Designing an antibody Fv against a phosphopantetheine-containing protein

The site on this phosphopantetheine-containing protein from the FCB group posed a mixed chemical problem: a largely helical surface with hydrophobic side chains set among acidic ones. A binder had to cover the nonpolar patch without stripping water from carboxylates and leaving them unpaired. All structures and binding outcomes described here were computed, and none was measured.

Target sequence: MREKLLAYLADRIDGTELEDDTPIFSSGLIDSFDMVDLVLFIEKEAGLEMQAAEITLENFDSLGKILAFVETRSAT

Starting antibody: VH: EVKLVESGGGLVQPGGSRKLSCAASGFTFDALFDAWVRQAPGKGPEWVAFILVRLDLTYYADTVTGRFTISRENAKNTLYLEMSSLRSEDTAMYYCARDQGNPRDPTYLDYWGQGTSVTVSS VL: DVVMTQTPLSLPVSLGDQASISCRSSQSLVRSRSNIKLHWYLQKPGQSPKLLIYKLSNRASGVPDRFSGSGSGTDFTLKISRVEAEDLGVYFCSQHQLGSMTFGGGTKLEIK

A model of the two together, with the target as the first chain:
Amino acid sequence: MREKLLAYLADRIDGTELEDDTPIFSSGLIDSFDMVDLVLFIEKEAGLEMQAAEITLENFDSLGKILAFVETRSAT
Amino acid sequence: EVKLVESGGGLVQPGGSRKLSCAASGFTFDALFDAWVRQAPGKGPEWVAFILVRLDLTYYADTVTGRFTISRENAKNTLYLEMSSLRSEDTAMYYCARDQGNPRDPTYLDYWGQGTSVTVSS
Amino acid sequence: DVVMTQTPLSLPVSLGDQASISCRSSQSLVRSRSNIKLHWYLQKPGQSPKLLIYKLSNRASGVPDRFSGSGSGTDFTLKISRVEAEDLGVYFCSQHQLGSMTFGGGTKLEIK
Repeated sequence: MREKLLAYLADRIDGTELEDDTPIFSSGLIDSFDMVDLVLFIEKEAGLEMQAAEITLENFDSLGKILAFVETRSAT
Repeated sequence: EVKLVESGGGLVQPGGSRKLSCAASGFTFDALFDAWVRQAPGKGPEWVAFILVRLDLTYYADTVTGRFTISRENAKNTLYLEMSSLRSEDTAMYYCARDQGNPRDPTYLDYWGQGTSVTVSS
Repeated sequence: DVVMTQTPLSLPVSLGDQASISCRSSQSLVRSRSNIKLHWYLQKPGQSPKLLIYKLSNRASGVPDRFSGSGSGTDFTLKISRVEAEDLGVYFCSQHQLGSMTFGGGTKLEIK
């Protein structure tokens, strides 16, 4: 999952090196249209179906937060 | 044959209300984005509202916020725009539009209907 | 909001000419070279707009290769290498960033 997500984000974010805590949405690196595309990509690759209430900065504002969220949902 | 068909337009008084519908047929994919875009005579298109279909999140242009409501009835594959407190500047052709349904390569406003006309005049 | 300014307002051409239509944004649209959210539409008389180019340079399905999009920062261009009668109409650029979408005012491509 990490490799796929990193490749996806690197393709969309010009020249920025992504660390696990790099803010991606609150920093303006991606916007709400980008967030939709990202959510749909994650659902397809992880076999998940997310609720709108789960699409938050707490869960999605960095690579590390996204990976932790996906691991939590996959464990249940 | 893929088709988007708008309905519900017409002449309305200032302060009035209208509900527009957009019926989708012939699509073999689920929409990712459904949108309403309007175009006043002689002007460029103006985004009105869109819905992120899978997430049920809605967004509105500042010019319509608080007066318009976008919604979708998935069972009927139909998009709606409820308009209230209509003003003369809302006079336009109203189009619905939809993406190509590919999350890896979204096109946002790829398929368009033929439009339904709304005229706000006293 | 990001304002999109198109030039020229009218572009008279002869069939077979190359045509070039400019679109300028009030803010930079570049966050990544592969994800520039700038699009081009053609609207023929009595019809709804039709997507030509999405995300700077990708041709929509069925769009001939004589259409190409390019640009960077705030300056973007649609080129038509050899204008045909079916290319006549009004061209619009659009962008979306930060949850809003805005369109240019249009460029009418017409016969001299």

Numbering runs sequentially along each chain, and antibody residues are marked VH or VL. In the starting model, VH covered much of the hydrophobic patch around target F33, V36 and L40, while CDR-L1 faced target D11, D31 and D34. Each variant was made from, and compared with, the best design so far, called the incumbent.

1. VH L55I with VL V30L came out behind the starting design in the prediction. VH L55, in CDR-H2, had packed against target I55, while VL V30, in CDR-L1, had no steady contact. The variant could not be placed reliably on the target, so contacts offered no explanation for the cost of these conservative mutations.

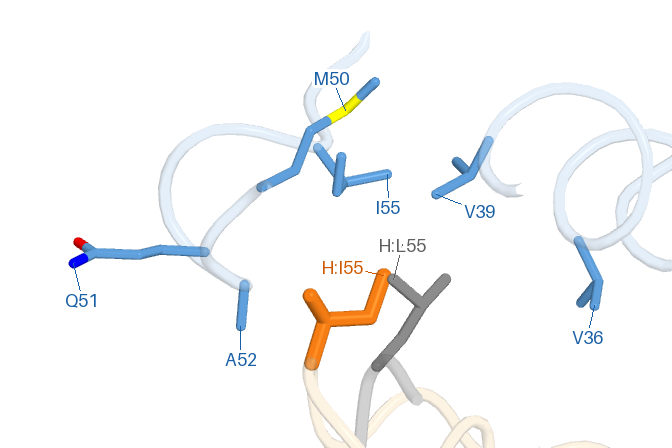
VH L55I near target V36, V39 and I55, with the old side chain gray, the new one orange and target residues blue. In every panel, a dashed line is a polar contact in that particular model; the text follows the consensus of the predictions, so the two can differ.

2. VH Y108L with VL S32A reduced predicted binding. VH Y108, in CDR-H3, had hydrogen-bonded to target D37, and VL S32 had bonded to the backbone of target D11 while resting against R12. Each mutation removed a hydroxyl, a plausible cost on a polar surface, but the binding geometry was too uncertain to confirm this.

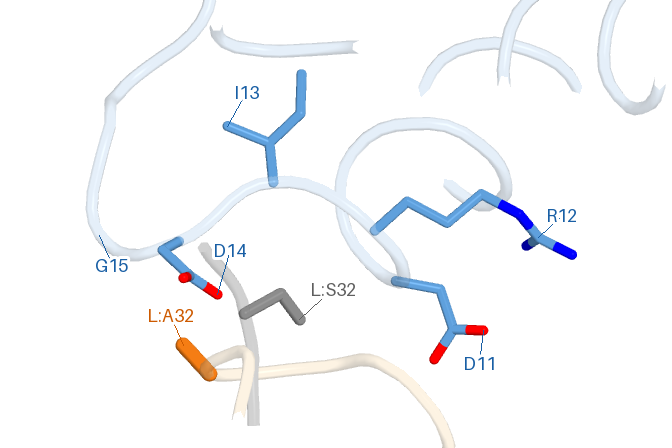
VL S32A near target D11, R12 and D14.

3. VH F33T with VL V30F scored far above the starting design and became the incumbent. VH F33, in CDR-H1, had packed on target F33 and V36, whereas the threonine made no steady contact. VL F30 reached target D14, which the valine had not. Relief of crowding at the hydrophobic patch, added packing at the edge, or both could have been responsible.

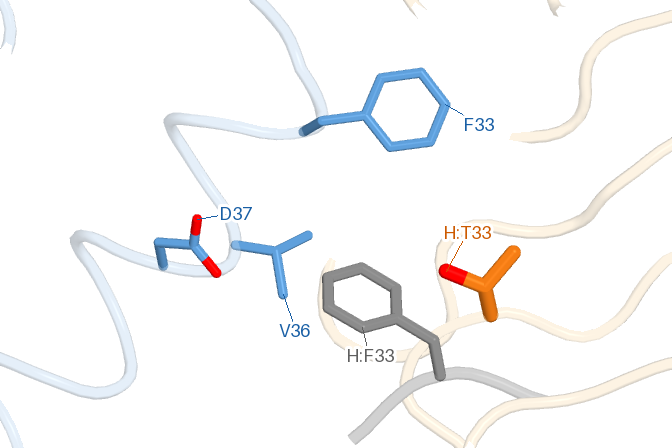
VH F33T near target F33, V36 and D37.

4. VL S32H left predicted binding essentially unchanged, and the serine stayed. Histidine kept the hydrogen bond to the target D11 backbone and the contact with R12, and added packing on D11. The position apparently had room for a larger polar residue but gained little from it.

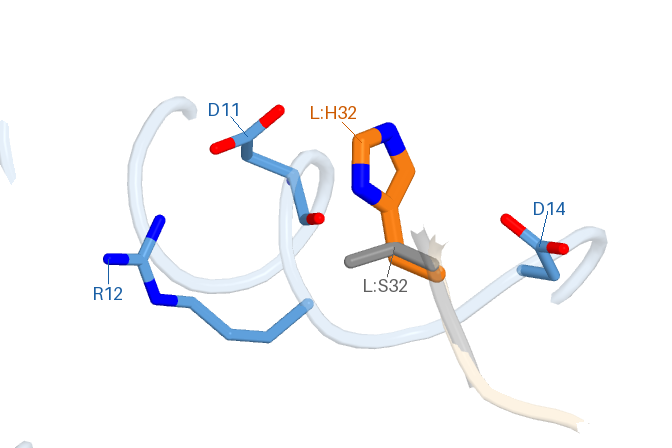
VL S32H near target D11, R12 and D14.

5. VH L55E with VL R31Y fell far behind in the prediction and yielded no dependable model of the complex. In the incumbent, VH L55 lay against target S32, M35, V36 and I55, and VL R31 bonded to the backbone of target G28 and L29. A carboxylate in that mostly nonpolar setting was a likely liability, although the tyrosine's share was unknown.

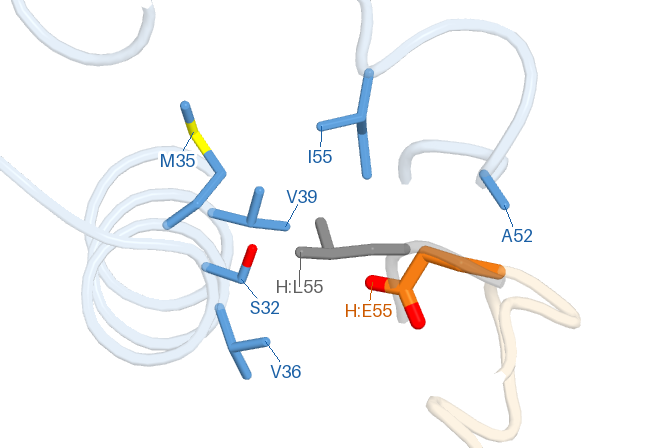
VH L55E, laid onto the earlier design's pose, near target M35, V36 and I55.

6. VL K37R improved predicted binding and was carried forward. Like the lysine, the arginine formed salt bridges with target D31 and D34 and packed on target F33. Since the partners were the same, the gain may have come from geometry: a broad, flat guanidinium group can share hydrogen bonds between carboxylates and lie against an aromatic ring.

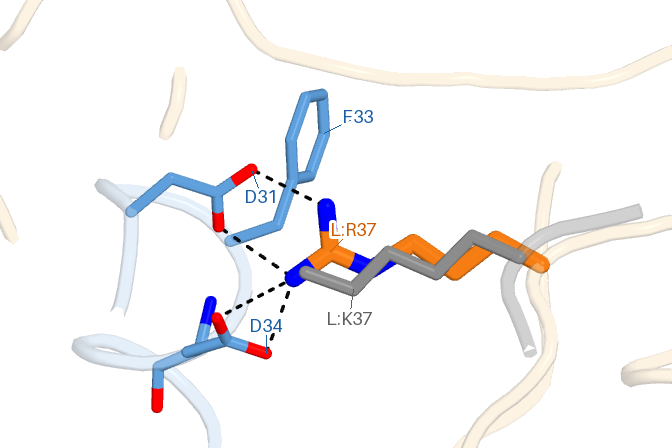
VL K37R near target D31, F33 and D34.

7. VH D105S scored below the incumbent. Neither residue at this CDR-H3 position touched the target consistently. Elsewhere, VL S34 lost a hydrogen bond to target R12, and VL M101 gained contact with target F33. These shifts did not clearly explain the result; the aspartate may have helped to shape its own loop.

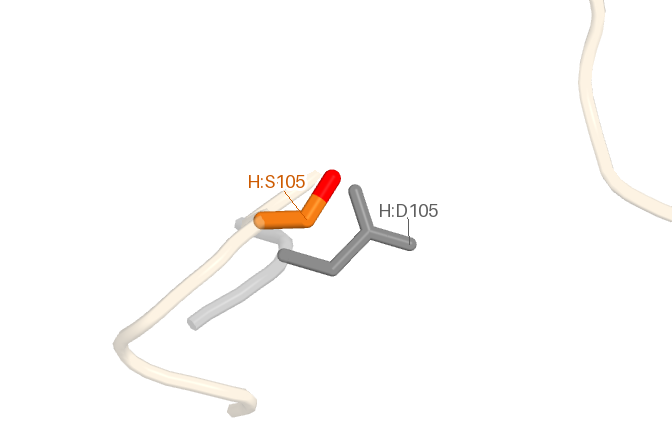
VH D105S, with the old binder laid onto the new pose and no target residue close enough to draw.

8. VH Y59N with VL S34T came out behind in the prediction. VH Y59, in CDR-H2, had hydrogen-bonded to target S32, and the shorter asparagine no longer engaged the target. VL T34 kept the serine's bond to target D11 but lost the one to R12. Either loss could have mattered, and new packing of VL M101 on target F33 did not compensate.

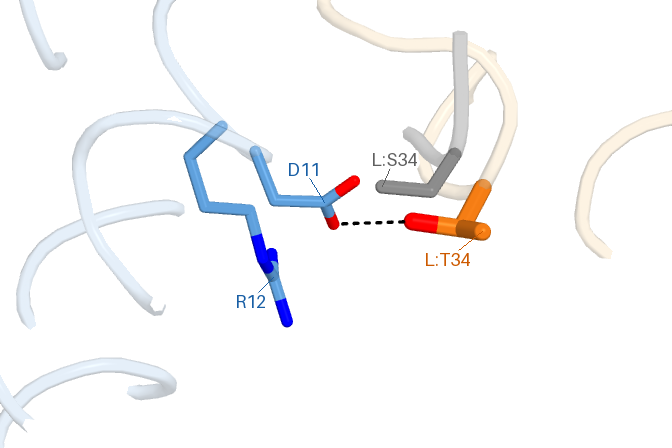
VL S34T near target D11 and R12.

9. VH R54T with VH L55M sharply reduced predicted binding. VH R54 had formed a salt bridge with target E43 and a hydrogen bond to the M50 backbone; threonine bonded instead to the backbone of target I55. The antibody shifted, bringing VH M55 against target F25, I55, T56, L57 and F60, while VH L32 and VH L52 left target L40, F33 and V36. The new hydrophobic contacts seemed a poor substitute for the old arrangement.

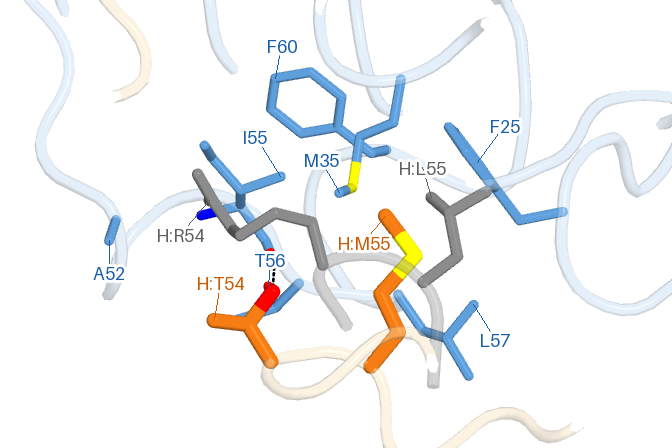
VH R54T and VH L55M near target F25, I55, L57 and F60, with the old binder laid onto the new pose.

10. VH Y59F with VL F30Y scored far below the incumbent. Lacking a hydroxyl, VH F59 lost the hydrogen bond to target S32 and packed on target G28. VL Y30, like the phenylalanine before it, only grazed target D14. Together with variant 8, this suggested that the VH Y59 hydroxyl mattered, although neither variant tested it alone.

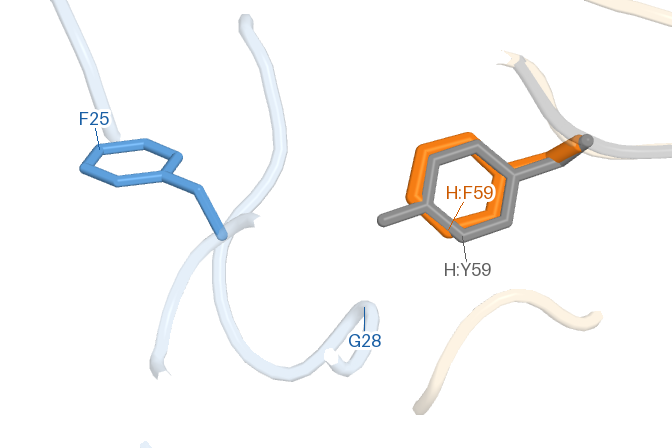
VH Y59F near target F25 and G28, with the old binder laid onto the new pose.

11. With VH L52Y, predicted binding was greatly reduced. The CDR-H2 leucine had sat against target S32, F33 and V36, at the heart of the patch, and no reliable placement emerged with tyrosine. A long, rigid ring ending in a hydroxyl was probably too large or too polar for the space.

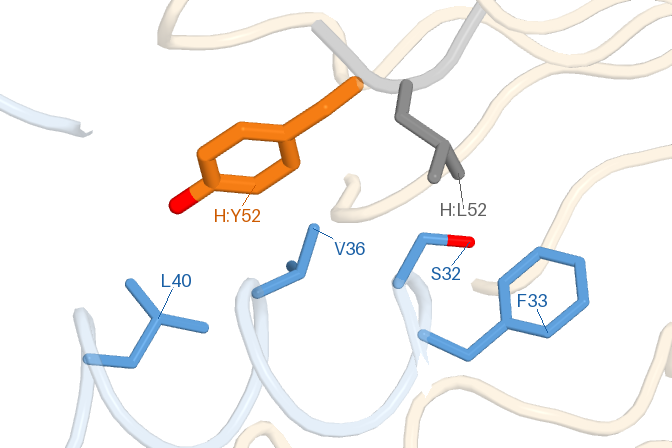
VH L52Y near target S32, F33, V36 and L40.

12. VH R54V with VH Y59N came out far behind, and the predicted orientation was uncertain. Valine could not reproduce the arginine's bonds to target E43 and the M50 backbone, and asparagine had already failed to reach target S32 in variant 8. Removing polar anchors on both sides of the CDR-H2 leucines was a plausible cause.

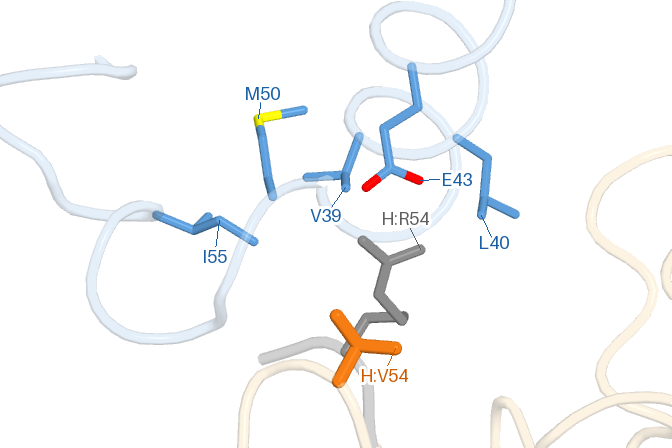
VH R54V, laid onto the earlier design's pose, near target L40, E43 and M50.

13. VL H96S with VL G99D, both in CDR-L3, came out ahead in the prediction and became the incumbent. VL S96 still touched target F33, as the histidine had. Where glycine had made no steady contact, VL D99 hydrogen-bonded to the side chain and backbone of target S32, despite the like charge of nearby target D31. VH R54, VH Y59 and VH P106 gained packing on target V36, S32 and F33, respectively, while VL S34 lost its bond to target R12. Aspartate suits the exposed backbone amides at the start of a helix, where target S32 lay, but the smaller serine may also have allowed a closer fit.

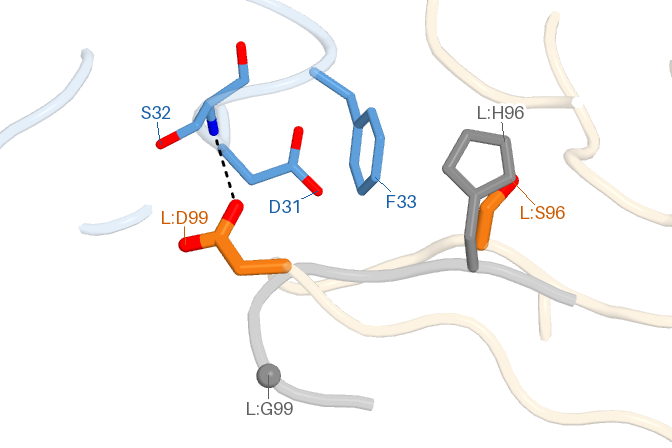
VL H96S and VL G99D near target D31, S32 and F33, with the old binder laid onto the new pose.

14. VH L55I with VH T107S scored about level with the incumbent and was not kept. Isoleucine retained the leucine's contacts with target S32, M35, V36 and I55, and VH S107, in CDR-H3, still touched target F33. VL N35 gained a hydrogen bond to target D34. Isoleucine thus appeared tolerable here, so the setback in variant 1 may have reflected its partner mutation or the earlier background.

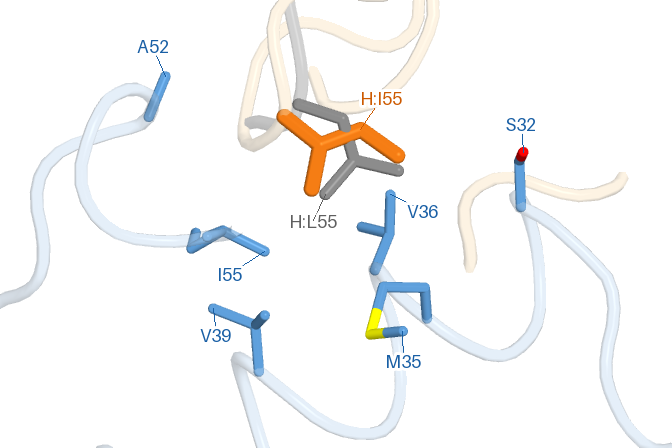
VH L55I near target S32, M35, V36 and I55.

15. VL R31L with VL L98R made no clear difference to predicted binding, and the incumbent stood. VL R31 had bonded to the target L29 backbone and paired with D34; leucine merely brushed target R12 and D14, and VL F30 lost its contact with D14. VL R98 kept the leucine's main-chain hydrogen bond to target D31. Either VL R31 was dispensable, perhaps because VL R37 also paired with target D34, or the new arginine offset its loss.

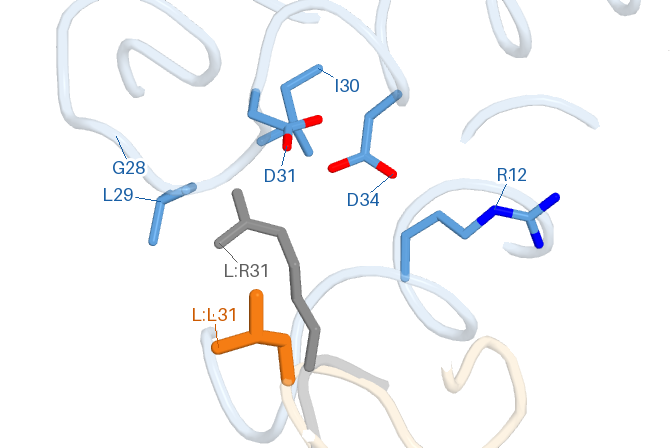
VL R31L near target R12, L29, D31 and D34.

16. VH R54Q with VL L98F scored far below the incumbent. VL F98 preserved the main-chain bond to target D31, but VH Q54 gave up the arginine's contacts with target V36, E43 and M50 and packed on M35 and I55. As in variant 9, the antibody slid toward target F25 and L57, and VH L32 and VH L52 came away from target L40 and V36. The recurrence suggested that VH R54 held the interface in register.

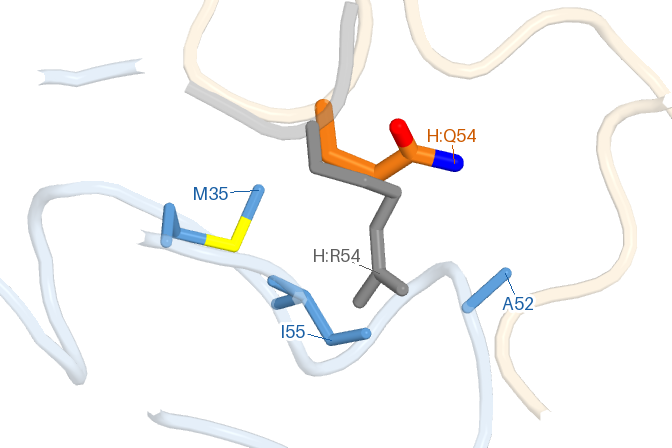
VH R54Q near target M35, A52 and I55, with the old binder laid onto the new pose.

17. VH L55F reduced predicted binding by a large margin. The ring still packed on target M35, V36 and I55 and reached V39, but lost target S32. VH R54 also lost its packing on target V36, and VL S96 its contact with target F33. The extra bulk probably kept the neighboring loops from seating closely.

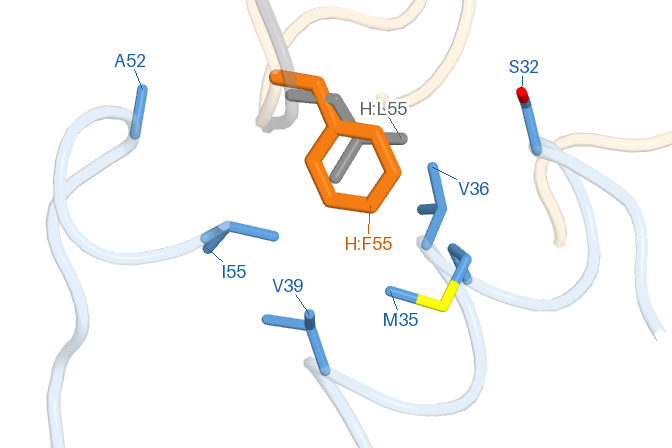
VH L55F near target M35, V36, V39 and I55.

Variant 13 was the best design overall, with a confidently modelled interface and predicted binding far above that of the start. It carried VH F33T and VL V30F, K37R, H96S and G99D.

Final antibody: VH: EVKLVESGGGLVQPGGSRKLSCAASGFTFDALTDAWVRQAPGKGPEWVAFILVRLDLTYYADTVTGRFTISRENAKNTLYLEMSSLRSEDTAMYYCARDQGNPRDPTYLDYWGQGTSVTVSS VL: DVVMTQTPLSLPVSLGDQASISCRSSQSLFRSRSNIRLHWYLQKPGQSPKLLIYKLSNRASGVPDRFSGSGSGTDFTLKISRVEAEDLGVYFCSQSQLDSMTFGGGTKLEIK

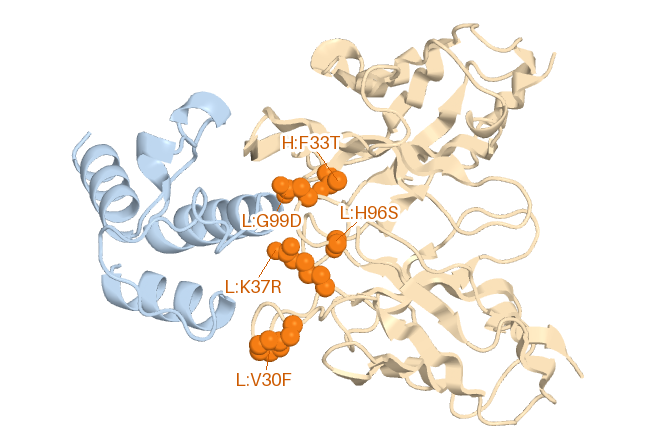
The whole final complex, with the target pale blue, the binder pale orange and side chains that differ from the start as orange spheres.

The predictions favored a close-fitting aliphatic cover over target F33, M35, V36 and I55, with leucine at VH 52 and leucine or isoleucine at VH 55. Around this core they favored polar anchors: arginine at VH 54 for target E43 and the M50 backbone, arginine at VL 37 for target D31 and D34, and tyrosine at VH 59 with aspartate at VL 99 for target S32. Smaller residues at VH 33 and VL 96 and phenylalanine at VL 30 accompanied predicted gains. Of the favored residues, only VL R37 was introduced on its own.

The predictions argued against aromatic bulk at VH 52 or 55 and against exchanging VH D105 for serine. With less certainty, because the mutations came in pairs, they also disfavored a charge at VH 55 and the replacement of VH R54 or VH Y59.